Biochemist: What is the target?

Structural biologist: Large ribosomal subunit protein bL21 from an Anaerolineales bacterium. The binder is a nanobody, numbered sequentially along its chain. Every structure and outcome here is a computational prediction, not a measurement.

Biochemist: The target sequence is: MKFAIVESGGKQYRAVEGTTIDVDRLAHEVGKKFDFERVLLVADGDTVSVGTPTVSVKVSATVVDHIKGPKVLSFKYRPKKRIRVRGGNRAHYTRLKIESIG

The starting nanobody is: QVQLQESGGGLVQAGDSLRLSCTTSGSTFIPYLMGWFRQAPGEEREFGASITSRGRTTYADSVKGRFTISRDNAKNTVYLQMNSLKAEDTAVYYCAAIIYGRGGYDEVNLYWGQGTQVTVSS

Folding the sequences together gives this model.
């Protein structure tokens, strides 16, 4: 199986050609094609390239969509009577299609 | 918090065997992939062997038939049994693990051990 480990937004993701991944939100517009700036590892059957810190193999992706994750309730703790104040957040993701590895 | 600790390296003669171990700590998941890589002086780190959480193994051509990778999930440990060692097997051997992150199967983390020296003399 051919895959790469790519870095985006300080996190690492497993990328397989022809699949989609959801990464932390990027500023790219939907439809934009780009190469990941940092590729940490590429595995292709018996061959593995490992970066120190990165490999020179290109991993290309296309922005498919910008999506929100599940709503996460947040709590604010107040010392008077341990009152909890609830609000909602949703993490923002960018869905990428992995076009090619190498 | 996730740490990989290699052990079992040393100095041996050609034809000898060694067994390397790598124990993973600080993870709540069984690693998706564990593997052994090696780096000879002045060379790039190269793949040796890997094993998936389902037990599928992959070997570099240079070690096929001589090295066997296995894992004991109860001990969070992966092993590399190295038989019929040759001088060209001399390297620092690094354990690596790919572990799913909290963001699901897309997010992963690649962890490396500190390395253990294997030296094979003639």
């Amino acid at each position: 199986m051919k895959f790469a480990i790519v870095e985006s937004g300080g996190k690492q993701y497993r990328a397989v050609e022809g699949t989609t991944i959801d990464v932390d939100r990027l500023a790219h517009e939907v439809g934009k094609k780009f190469d990941f700036e940092r590729v940490l590892l590429v595995a292709d059957g018996d061959t593995v390239s490992v970066g120190t810190p990165t490999v020179s193999v290109k991993v290309s992706a296309t922005v498919v969509d910008h999506i929100k994750g599940p709503k996460v309730l947040s709590f604010k703790y107040r010392p008077k009577k341990r009152i909890r104040v609830r609000g909602g957040n949703r993490a923002h993701y960018t869905r990428l299609k992995i076009e090619s590895i190498g | 918090q996730v740490q990989l600790q290699e052990s079992g390296g040393g100095l041996v003669q050609a034809g000898d065997s060694l067994r390397l171990s790598c124990t993973t700590s600080g993870s709540t998941f069984i690693p998706y992939l564990m593997g052994w890589f090696r780096q000879a002086p002045g060379e790039e780190r190269e793949f040796g062997a890997s094993i998936t959480s389902r037990g599928r193994t992959t070997y570099a051509d240079s070690v096929k038939g001589r090295f066997t990778i296995s894992r004991d999930n109860a001990k969070n440990t992966v092993y590399l049994q190295m038989n019929s060692l040759k001088a060209e097997d001399t390297a620092v051997y690094y354990c690596a693990a790919i572990i799913y992150g909290r963001g699901g199967y897309d997010e992963v983390n690649l962890y490396w051990g500190q390395g253990t020296q294997v030296t094979v003399s003639s």

Where does it sit?

Structural biologist: Mostly on strands. The target offers hydrophobic F3, I5, L41, V48 and V50, a stretch from K11 to R14, and D46 in a loop. We compare each design with the best so far, the parent.

Biochemist: In the binder, Y32 in CDR1 rests against target R14, while R56 in CDR2 has no lasting contact. If Y32W+R56F were made, would binding suffer?

Structural biologist: No, predicted binding improves greatly, and this becomes the parent. W32 reaches target M1 and F3 as well as R14, while F56 makes no stable contact. The larger ring may help, but neither change is isolated.

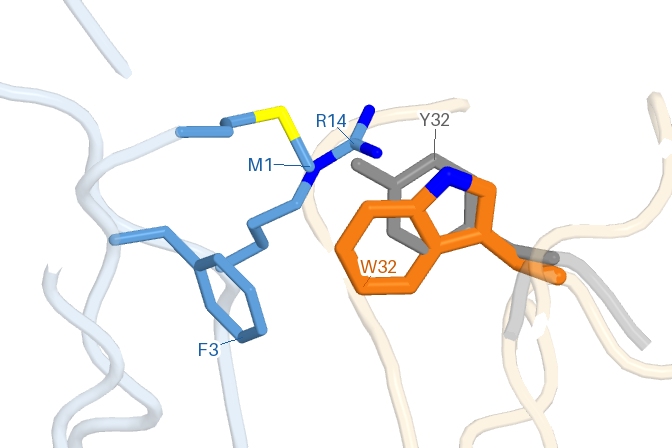
Y32W near target M1, F3 and R14, with the old side chain gray, the new one orange and target residues blue. In every panel, a dashed line is a polar contact in that particular model; the description keeps to bonds found in a majority of the models.

Biochemist: Y59 in CDR2 only grazes target D46. Before I order Y59R, does it hurt binding?

Structural biologist: It's predicted to be essentially neutral, so the parent stays. Arginine also just grazes D46, forming no salt bridge. Binder D106 loses its hydrogen bond to the backbone of target D22, apparently at little cost.

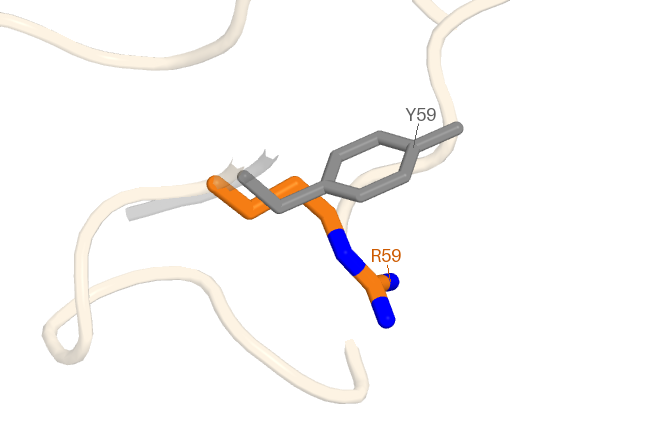
Y59R, with no target residue close enough to draw.

Biochemist: L110 in CDR3 packs against target L41 and makes a backbone hydrogen bond to target Q12. Would Y59F+L110N make the binder better?

Structural biologist: Probably not; it looks far worse, with no reliable binding mode. Since position 59 tolerates arginine, I suspect polar asparagine suits L41 poorly, though the changes come together.

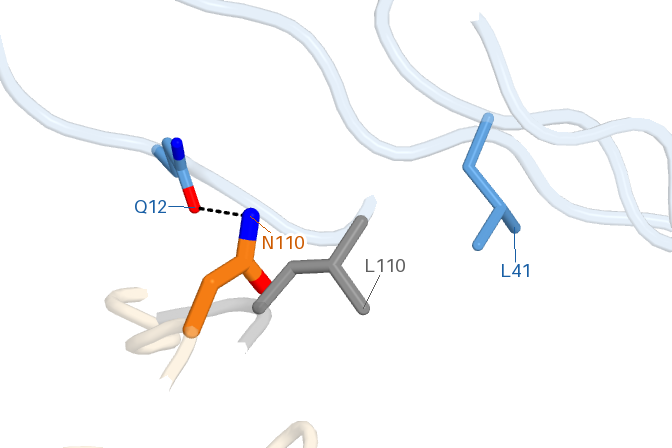
L110N beside target Q12 and L41.

Biochemist: D106 in CDR3 pairs backbones with target R14, touches I21 and hydrogen-bonds to D22, despite their like charges. Tell me what D106P+L110I does to affinity.

Structural biologist: It lowers predicted affinity sharply. P106 keeps the R14 and I21 contacts but loses D22. I110 retains the Q12 bond and trades target L41 for I5 and L40, while binder V108 loses its packing on R14. Proline and a beta-branched residue may distort CDR3's fit; either could be responsible.

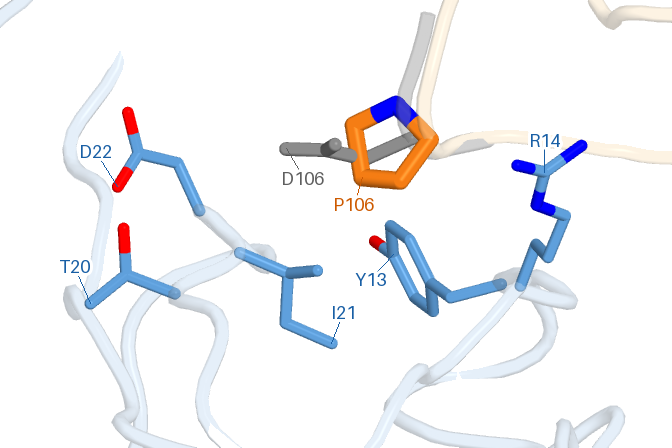
D106P among target Y13, R14, T20, I21 and D22.

Biochemist: Also in CDR3, Y105 has no persistent contact, and E107 lies against target K11 and Y13. How does Y105E+E107W stack up against the parent?

Structural biologist: Far behind in predicted binding, and the binder can't be placed confidently. Swapping an acid beside K11 for a bulky ring may be costly, as may adding one at 105.

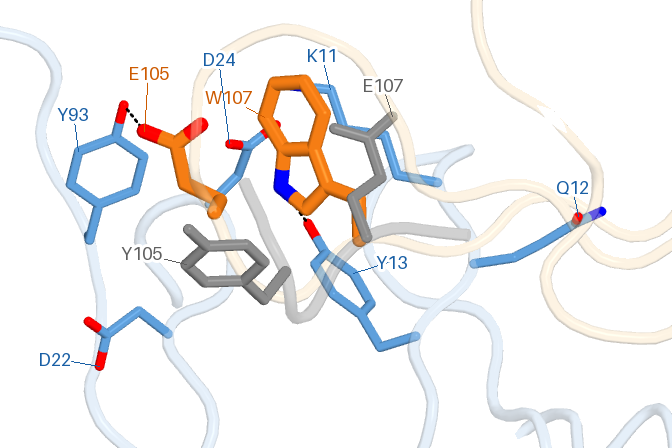
Y105E+E107W with target K11, Q12, Y13, D22, D24 and Y93.

Biochemist: V108 in CDR3 touches target I5, Q12, Y13 and R14, and pairs backbones with Q12. If V108A were made, would binding suffer?

Structural biologist: Yes, severely in the prediction, which finds no convincing pose. Valine's two methyl groups probably fill space that alanine leaves empty.

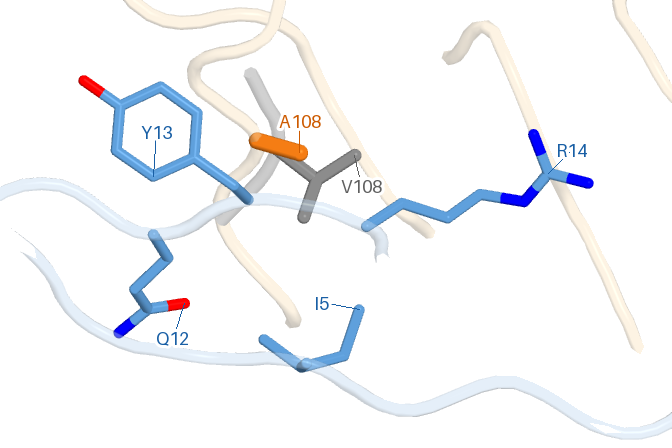
V108A against target I5, Q12, Y13 and R14.

Biochemist: L33 in CDR1 just brushes target F3. Before L33W goes on the order sheet, does it hurt binding?

Structural biologist: No, it's predicted to help, and we carry it forward. W33 packs against both F3 and L41 of the target. The broad indole likely covers hydrophobic surface that leucine hardly reaches.

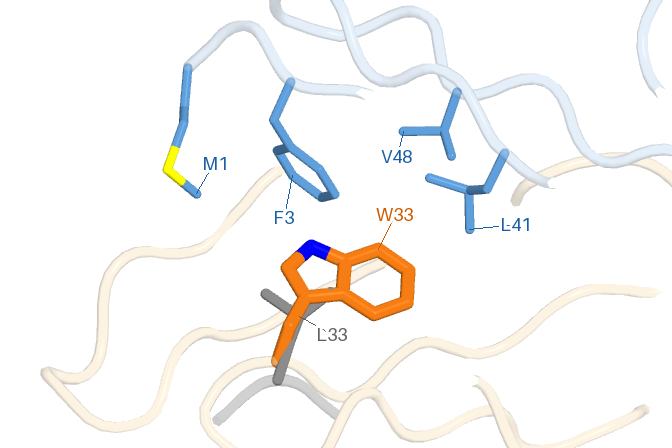
L33W with target M1, F3, L41 and V48.

Biochemist: V108 has the same contacts in this new parent. Would V108A make the binder better now?

Structural biologist: Probably not; it again looks far worse. A108 keeps the Q12 backbone bond and touches target Y13 and R14, but loses its packing on I5 and Q12. Binder Y100 gains contact with R14, while D106 loses its backbone bond there. Valine's bulk seems to help seat the loop.

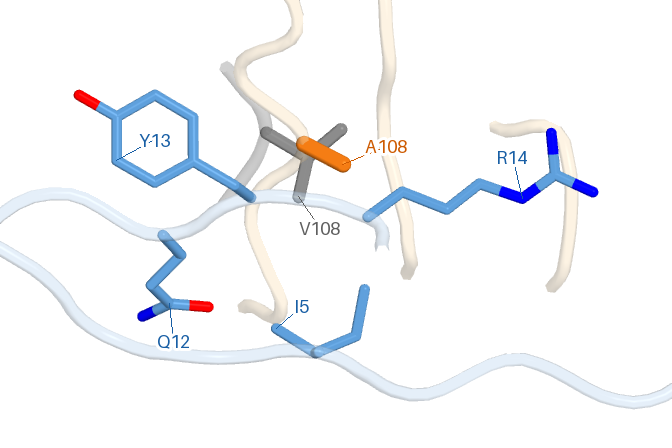
V108A in the W33 background, with target I5, Q12, Y13 and R14.

Biochemist: In CDR2, T52 scarcely reaches target M1, and R54 has no settled contact. What does T52Y+R54N do to affinity?

Structural biologist: It raises predicted affinity, giving a new parent. Y52 packs on target F3, while N54 stays uninvolved. Binder F47 and Y59 engage target D46, T58 meets G45, and binder D61 no longer sits near D46's like charge. Another ring on F3 is a plausible reason, though R54N may contribute.

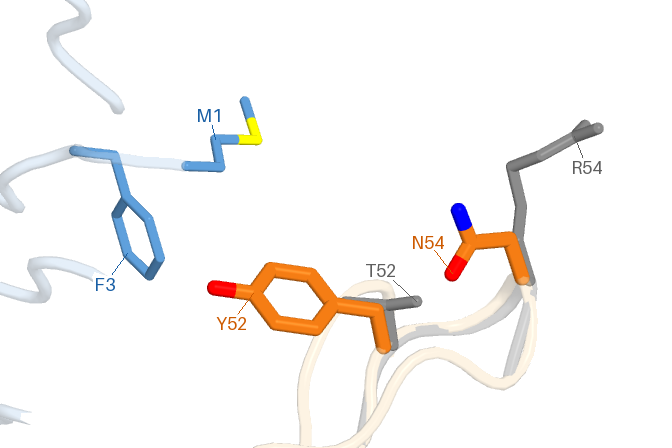
T52Y+R54N near target M1 and F3.

Biochemist: V108 sits on target I5 and Q12 to R14, and L110 on L41. How does V108Q+L110F compare with the parent?

Structural biologist: Well behind, by prediction, with no dependable pose. A longer polar side chain and a bulky ring may both fit badly where compact aliphatic residues sit.

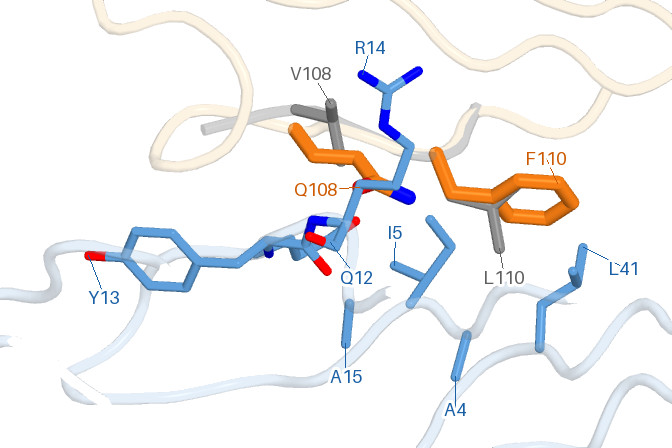
V108Q+L110F overlaid on the parent's pose, with target A4, I5, Q12, Y13, R14, A15 and L41.

Biochemist: W32 now touches target F3 and R14, and D106 contacts R14, I21 and D22. If W32E+D106N were made, would binding suffer?

Structural biologist: No, it's expected to hold steady, and we keep the parent. E32 has no lasting contact. N106 loses the D22 bond but keeps the R14 backbone bond and I21 packing. The ring at 32 looks dispensable here, unless removing the charge at 106 offsets its loss.

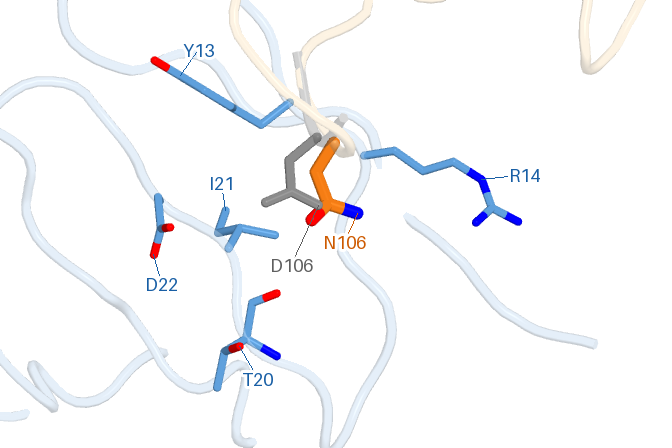
D106N with target Y13, R14, T20, I21 and D22.

Biochemist: Y52 lies on target F3, and D106 spans R14, I21 and D22. Before I order Y52I+D106E, does it hurt?

Structural biologist: Yes, predicted binding suffers badly. I52 leaves F3, and E106 retains only I21. Binder W33, R45 and F47 also lose target L41, V50 and D46, respectively. The missing ring, the longer acid or both may unseat the binder.

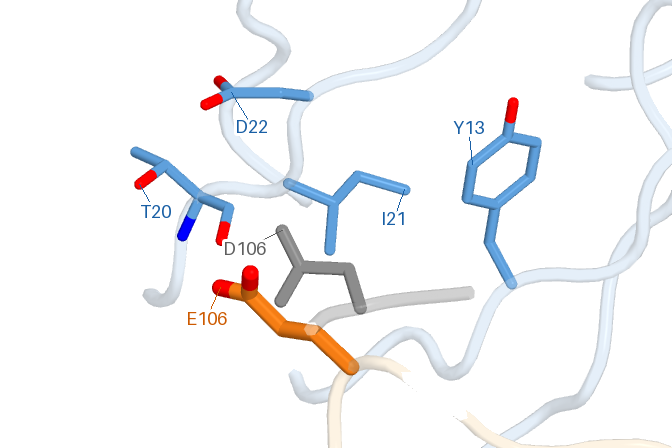
D106E beside target Y13, T20, I21 and D22.

Biochemist: Back to W32, on target F3 and R14. Would W32Y make the binder better?

Structural biologist: Probably not; it looks about unchanged, so W32 stays. Tyrosine touches the same two residues. Tryptophan seems unnecessary in this background, which cautions against crediting it alone for the gain from Y32W+R56F.

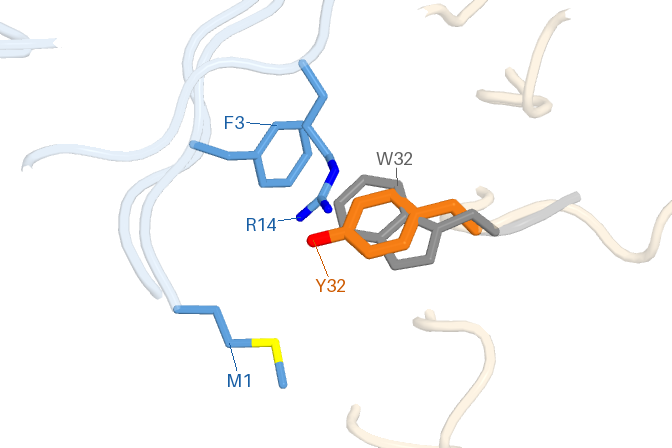
W32Y near target M1, F3 and R14.

Biochemist: I98 in CDR3 packs against target F3 and I5. Tell me what I98W does to affinity.

Structural biologist: Computed affinity falls steeply, and no clear pose emerges. With W33 and Y52 already around F3, there is probably no room for an indole here.

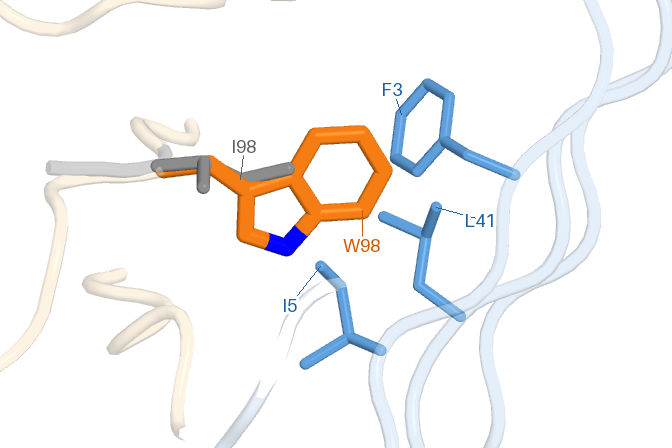
I98W overlaid on the parent's pose, with target F3, I5 and L41.

Biochemist: Take Y52, on target F3, and V108, on I5 and Q12 to R14. How does Y52L+V108L stack up?

Structural biologist: Far behind the parent in the prediction, without a trustworthy pose. Leucine preserves hydrophobicity, so shape may matter: it lacks tyrosine's flat face and valine's beta branch. I can't divide the loss between them.

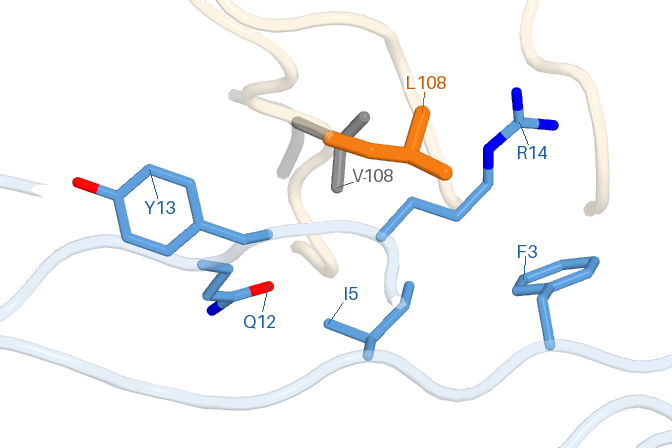
V108L with target F3, I5, Q12, Y13 and R14.

Biochemist: W33 covers target F3 and L41, while N109 in CDR3 skims target Q12. If W33Q+N109Q were made, would binding suffer?

Structural biologist: Yes, predicted binding drops greatly, and the placement becomes uncertain. Losing the indole is the likelier cause, given the benefit of L33W alone, but N109Q isn't tested separately.

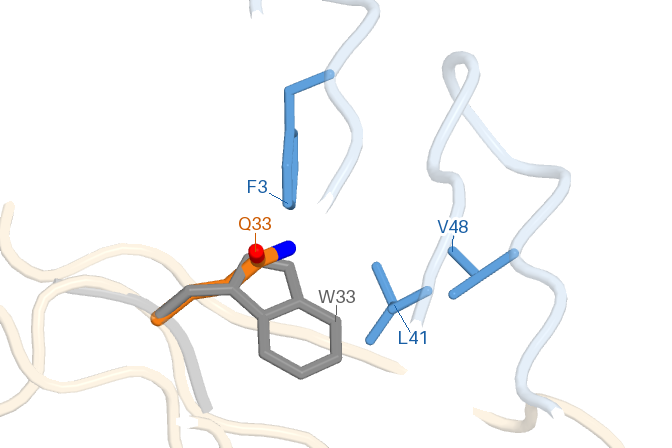
W33Q overlaid on the parent's pose, with target F3, L41 and V48.

Biochemist: Which design is best overall?

Structural biologist: The one carrying Y32W+L33W+T52Y+R54N+R56F. It is predicted to bind far better than the start, with a confidently modelled interface.

Its sequence is: QVQLQESGGGLVQAGDSLRLSCTTSGSTFIPWWMGWFRQAPGEEREFGASIYSNGFTTYADSVKGRFTISRDNAKNTVYLQMNSLKAEDTAVYYCAAIIYGRGGYDEVNLYWGQGTQVTVSS

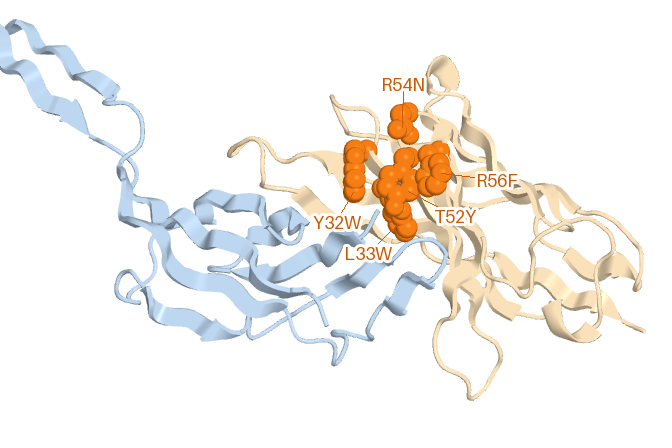
The final complex, with the target pale blue, the binder pale orange and side chains that differ from the start as orange spheres.

Biochemist: So what does this target want from a binder?

Structural biologist: The predictions favor aromatic cover for target F3: tryptophan at binder position 33, also reaching L41, and probably tyrosine at 52. In CDR3, they favor compact I98 and V108 against target I5, with backbone bonds to target Q12 and R14. Keep L110, E107 and a short aspartate or asparagine at 106, though that evidence comes from paired changes.

Binder F37, F47 and W112 cover target V48 and V50, and K64 forms a salt bridge with target D46, but these positions go untested. Positions 32 and 59 appear more forgiving. Avoid shrinking V108 or putting a large ring at 98, and be wary of other replacements at 108, polar residues at 33 or 110, and proline or glutamate at 106.